# Shaping a nanobody for a bacterial response regulator

A phenylalanine on one of the target's helices marks this binding site, with other nonpolar side chains around it and a loop rich in aspartate and methionine nearby. The target is a bacterial response regulator, or possibly one domain of it, and the binder is a 121-residue nanobody. All structures and binding effects described here are inferred by computation, not observed.

Target sequence: MTSGKKNILMIDDDRDFVLSTKTFLEGRGYKVETAHNGTEGWEKIKSGKADLIVLDIMMDTDNEGFNLAYKMKEDEKTKKIPIIIVSGFSQHLKEKMDQFEFVMGRDWPAAAQMEKPVDLKDLASTIGRILG

Starting nanobody: QVQLVESGGGLVQAGGSLRLSCAASGFTFYIIFAWWYRQAPGKEREWVAAILWGVGKTWYADSVKGRFTISRDNAKNTVYLQMNSLKPEDTAVYYCNVLIREKGRGAGDYWGQGTQVTVSA

Numbering runs sequentially along each chain, without an antibody numbering scheme. Initially, the nanobody's Trp35 and Ala50 rest against that phenylalanine, the target's Phe100, while its binding loops, CDR1 to CDR3, cover the surroundings. Each round makes substitutions in the baseline, the best nanobody so far, and is compared with it.

## Round 1: phenylalanine 29 to leucine, isoleucine 32 to arginine

How does CDR1 take a smaller side chain and a new charge? The design ranks far lower and is discarded. Phe29 grazed the target's Asp60, and Ile32 lay against its Met58. Arginine may suit that nonpolar neighbor poorly, but no reliable pose emerges, and either substitution could be responsible.

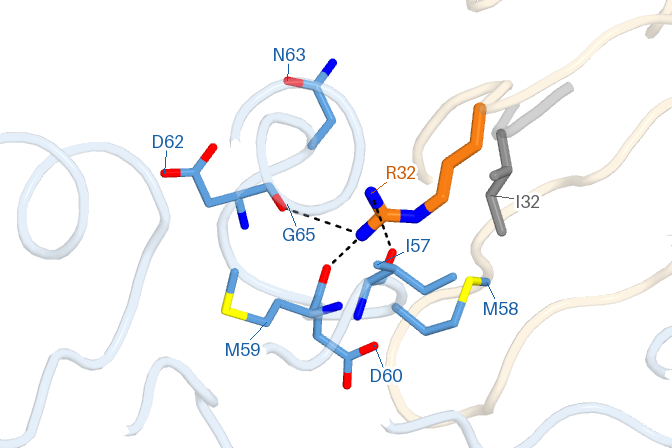
Isoleucine 32 to arginine near target Met58 and Asp60, with the old side chain gray, the new one orange and target residues blue. These views use one predicted model apiece and draw its polar contacts as dashes; some don't hold up in repeat predictions, and the text doesn't count them.

## Round 2: phenylalanine 33 to asparagine

What happens when this CDR1 ring becomes an amide? Predicted affinity decreases sharply, so Phe33 stays. It packed against the target's Phe66 and Met104, a greasy surface that small, polar asparagine probably cannot cover. The variant's placement is uncertain.

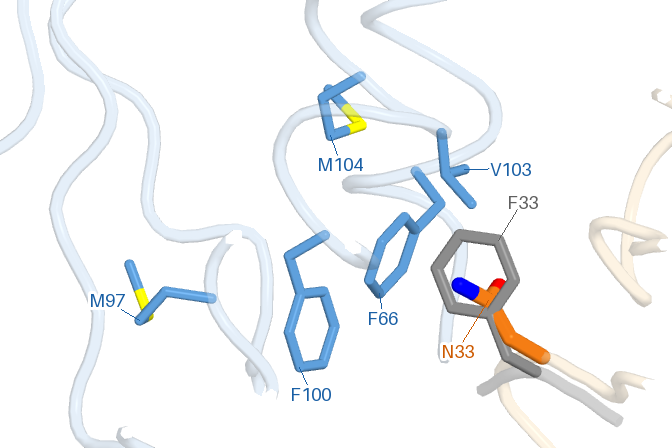
Phenylalanine 33 to asparagine beside target Phe66, Phe100 and Met104.

## Round 3: valine 55 to leucine

What does one more carbon do in CDR2? It is predicted to boost binding, and Leu55 joins the baseline. Both residues touch the target's Asn67 and hydrogen-bond to it through their backbone. Leucine may fit the helix more snugly, though the only added contact is elsewhere, between binder Asp109 and target Lys96.

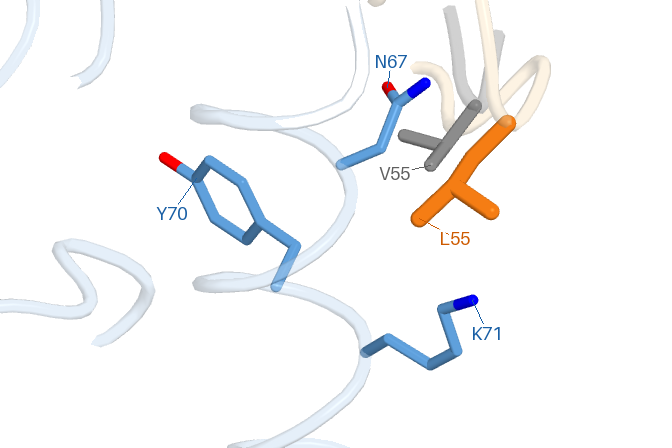
Valine 55 to leucine beside target Asn67, Tyr70 and Lys71.

## Round 4: tyrosine 30 to tryptophan, glycine 104 to glutamate

How do a larger CDR1 ring and a CDR3 acid fare? The prediction hardly moves, and neither is kept. Tryptophan preserves packing against target Asp62 and Asn63, but trades hydrogen bonds to the backbone of Met59 and Asp62 for one to Asn63. Glu104 only brushes target Asp60, where glycine had no stable contact.

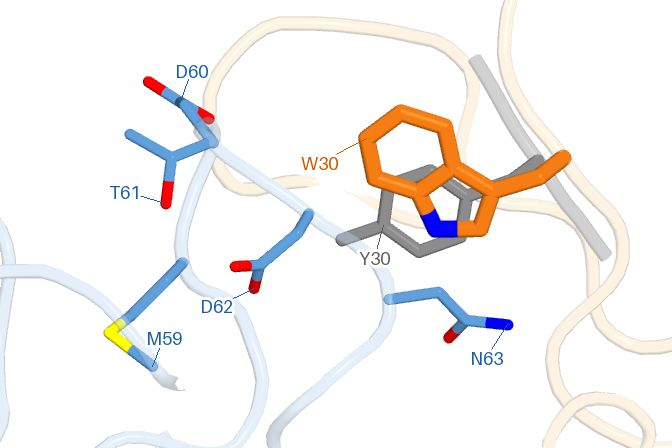
Tyrosine 30 to tryptophan beside target Met59, Asp62 and Asn63.

## Round 5: leucine 55 to alanine, aspartate 109 to glycine

What follows from trimming both CDR2 and CDR3? The design comes out far behind in the prediction and is dropped. Leu55 lay against target Asn67, while Asp109 hydrogen-bonded to target His92 and touched Lys96. Both trims remove interface surface, but the pose is unreliable and their effects cannot be separated.

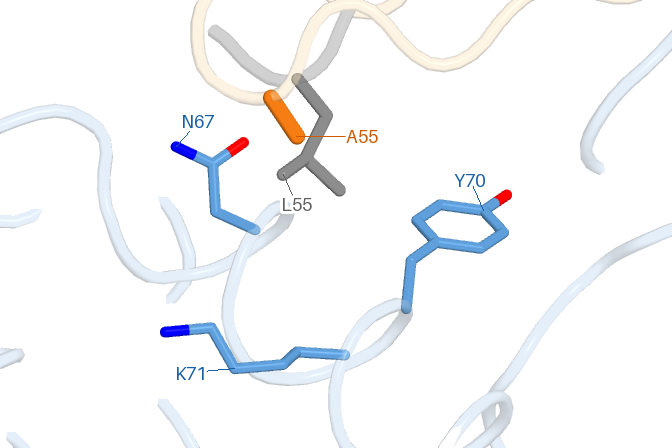
Leucine 55 to alanine near target Asn67, Tyr70 and Lys71.

## Round 6: arginine 101 to asparagine

How does a short, neutral residue do here in CDR3? Predicted affinity increases, making this the baseline. Asparagine gives up a salt bridge to target Asp60, still touches Met58, and shifts a backbone-directed hydrogen bond from Met58 to Met59. Binder Tyr30 loses its bond to Met59, but Lys103 and Gly104 now engage Asp60, suggesting that the loop settles more favorably.

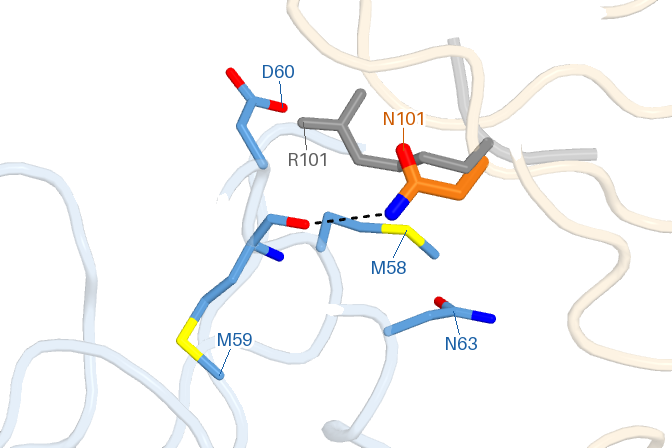
Arginine 101 to asparagine beside target Met58, Met59 and Asp60.

## Round 7: tyrosine 30 to glycine, asparagine 101 to lysine

What if CDR1 loses a ring while CDR3 regains a charge? The pair ranks higher, and both are carried forward. Gly30 retains little of tyrosine's contact with target Asn63. Lys101 now touches Asn63 instead of Met58 and bonds to the backbones of both Met59 and Asp60, whose carbonyls suit an ammonium group.

Binder Lys103 leaves target Asp60, while binder Arg105 gains salt bridges to target Asp13 and Asp56, despite approaching the like-charged Lys116. Neither substitution can take sole credit.

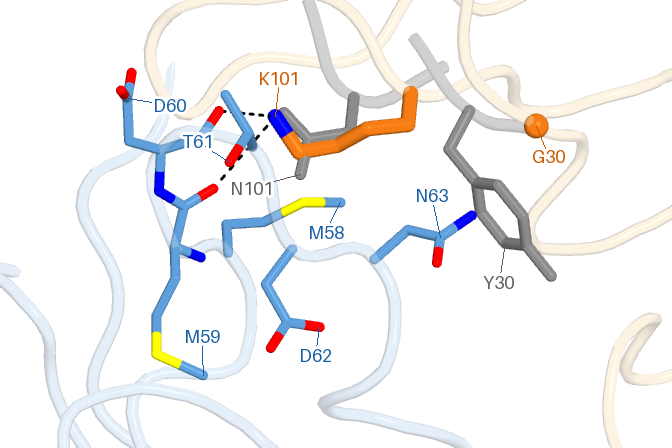
Asparagine 101 to lysine and tyrosine 30 to glycine beside target Met59, Asp60 and Asn63.

## Round 8: tryptophan 59 to leucine

How does leucine compare with this CDR2 tryptophan? It is predicted to diminish binding greatly, so Trp59 remains. The ring spanned target Tyr70, Met104 and Asp107, whereas leucine touches Phe100, Val103 and Met104. Nonpolar character alone seems insufficient without the ring's reach.

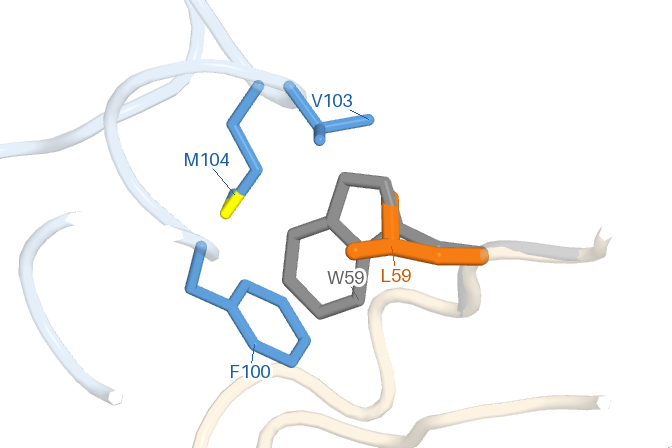
Tryptophan 59 to leucine near target Phe100, Val103 and Met104, with the old binder laid onto the new pose.

## Round 9: leucine 52 to proline

What does proline do in CDR2? The variant falls far behind in the prediction and is set aside. Leu52 nestled against target Phe66, Asn67 and Tyr70. Proline may both shorten that reach and distort the loop, though no trustworthy pose confirms this.

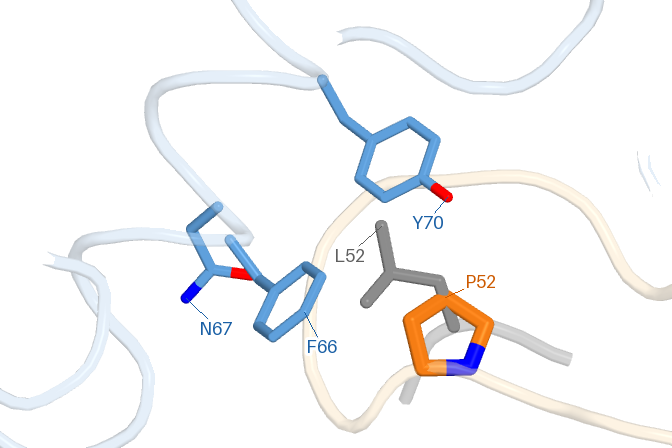
Leucine 52 to proline near target Phe66, Asn67 and Tyr70.

## Round 10: aspartate 109 to serine

How much does this CDR3 charge matter? Predicted affinity is essentially unchanged, and the baseline stands. Aspartate formed a salt bridge with target Lys96, which serine scarcely reaches. The bridge seems dispensable, perhaps offset by a new hydrogen bond from binder Tyr37 to target Gln99.

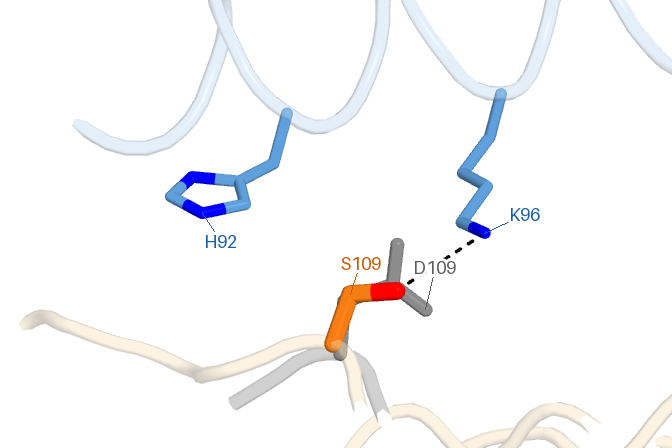
Aspartate 109 to serine beside target His92 and Lys96.

## Round 11: leucine 99 to lysine

What comes of a charge at this CDR3 position? The design ranks much lower, and Leu99 stays. Leucine met target Leu93; lysine meets Phe89 instead, and binder Phe33 and Trp35 both lose target Phe100. A charge in these nonpolar surroundings plausibly shifts the central packing.

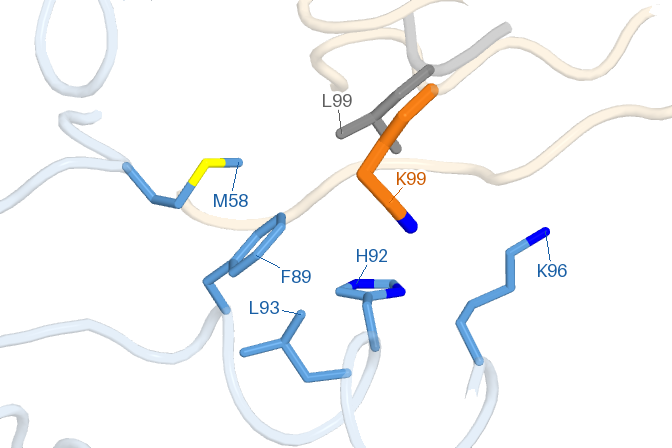
Leucine 99 to lysine near target Phe89, Leu93 and Lys96.

## Round 12: leucine 55 to phenylalanine

How does a ring perform at this CDR2 position? It comes out level in the prediction and is not adopted. Leucine by now touches target Asn67, Tyr70 and Lys71; phenylalanine adds Glu74 and a backbone hydrogen bond to Asn67. Leucine apparently covers the useful surface already.

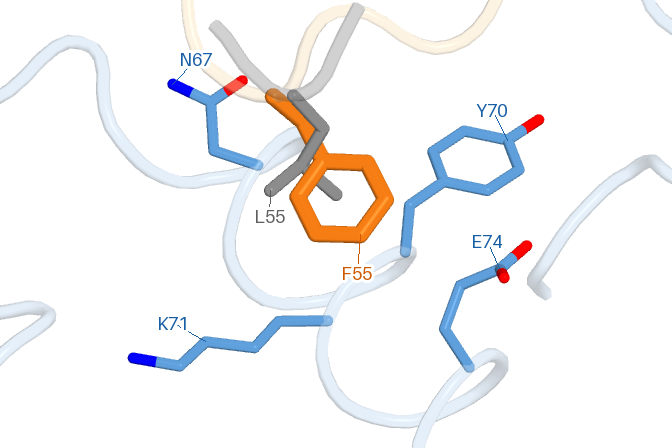
Leucine 55 to phenylalanine beside target Asn67, Tyr70, Lys71 and Glu74.

## Round 13: phenylalanine 29 to tyrosine

What does a hydroxyl change in CDR1? The ranking is about the same, so Phe29 remains. Both rings rest on target Thr61. Tyr29 adds a hydrogen bond to target Asn63 through its backbone, but binder Phe33 loses target Phe100, possibly canceling any benefit.

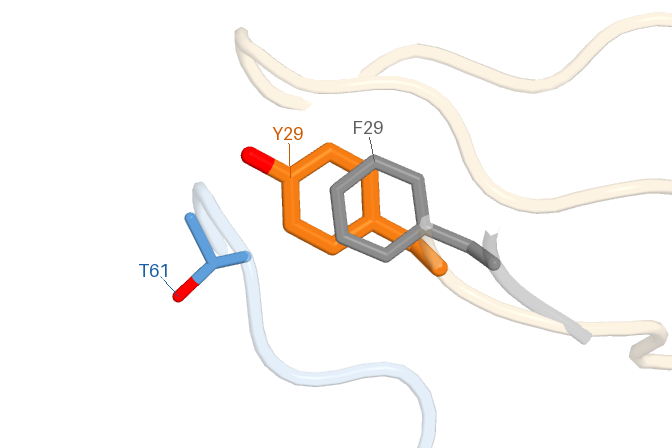
Phenylalanine 29 to tyrosine beside target Thr61.

## Round 14: leucine 99 to phenylalanine

What about an aromatic residue here in CDR3? Predicted binding holds steady, as does the baseline. Phenylalanine keeps leucine's contact with target Leu93 and adds Met58 and Lys96. Compared with lysine, this suggests that staying nonpolar matters more than size.

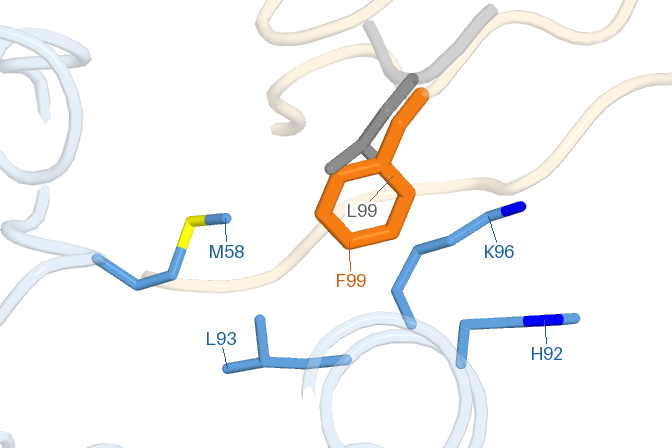
Leucine 99 to phenylalanine beside target Met58, Leu93 and Lys96.

## Round 15: glycine 104 to lysine, arginine 105 to isoleucine

What happens when a CDR3 charge moves one position? Predicted affinity decreases, and both substitutions are rejected. Gly104 bonded through its backbone to target Asp60, and Arg105 paired with target Asp13 and Asp56. Neither replacement holds a lasting contact, and either loss could explain the decline.

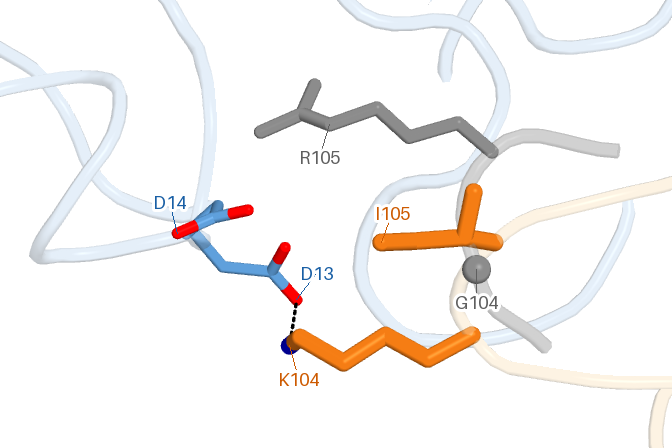
Arginine 105 to isoleucine and glycine 104 to lysine near target Asp13 and Asp14, with the old binder laid onto the new pose.

## Round 16: glycine 104 to histidine

How does histidine fare in this CDR3 spot? It comes out ahead in the prediction and enters the baseline. His104 keeps glycine's backbone bonds to target Asp60, and binder Arg105 gains contact with target Met59. Replacing flexible glycine may steady the loop, but the contacts do not settle the reason.

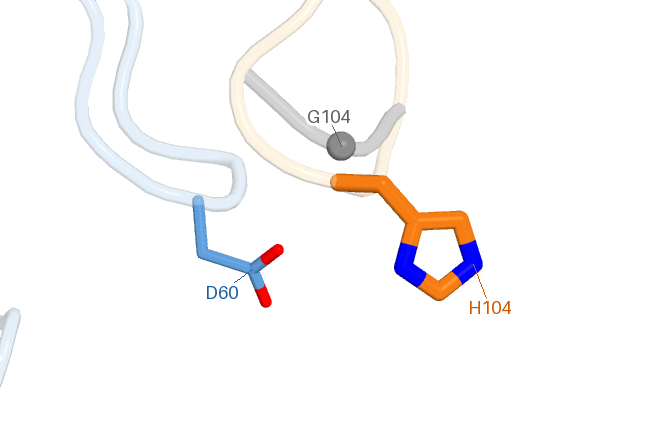
Glycine 104 to histidine beside target Asp60.

## Round 17: lysine 103 to arginine, aspartate 109 to asparagine

What do two conservative CDR3 substitutions do together? They are predicted to diminish binding severely, and neither is retained. Arg103, like lysine, only skims target Asp60. Asn109 still touches target Lys96 but loses the salt bridge and the hold on His92. Binder Ala50, Gly54 and Leu99 also lose contacts. Since serine was tolerated at 109, lost charge alone is an unlikely explanation.

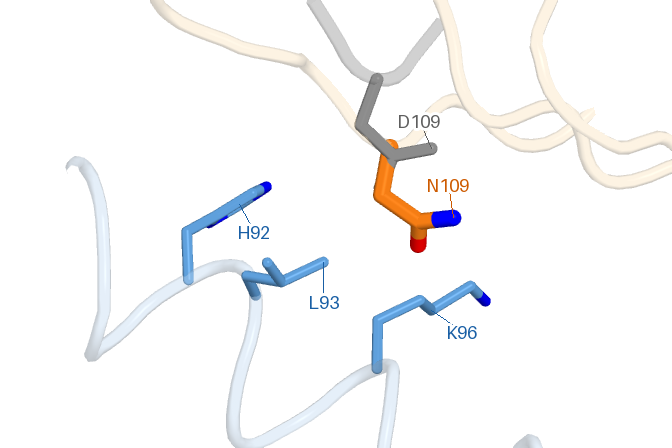
Aspartate 109 to asparagine near target His92, Leu93 and Lys96.

## The resulting design

The best design comes from round 16. It carries tyrosine 30 to glycine, valine 55 to leucine, arginine 101 to lysine and glycine 104 to histidine, and ranks far higher than the start, with a confidently predicted interface.

Final nanobody: QVQLVESGGGLVQAGGSLRLSCAASGFTFGIIFAWWYRQAPGKEREWVAAILWGLGKTWYADSVKGRFTISRDNAKNTVYLQMNSLKPEDTAVYYCNVLIKEKHRGAGDYWGQGTQVTVSA

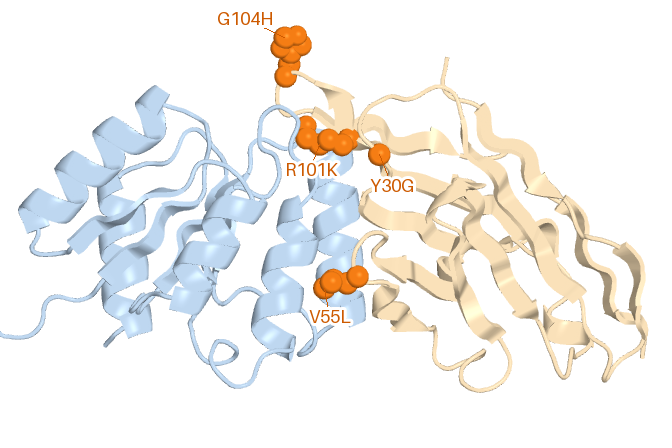
The final complex, with the target pale blue, the binder pale orange and side chains that differ from the start as orange spheres.

## What this target wants from a binder

On the target's helices, the predictions favor broad nonpolar coverage: aromatic binder residues at 33 and 59 over target Phe66, Tyr70, Phe100 and Met104, with binder Leu52 alongside. Binder positions 55 and 99 accept leucine or phenylalanine, without further gain from the ring.

On the target's loops, they favor polar partners: binder Lys101 bonding to the backbone of target Met59 and Asp60, binder His104 holding Asp60 through its own backbone, and probably binder Arg105 facing target Asp13 and Asp56. Binder position 30 needs no ring in this setting, and 109 accepts aspartate or serine.

The predictions argue against a small polar residue at 33, a charge at 99, proline at 52 and shrinking Trp59 to leucine.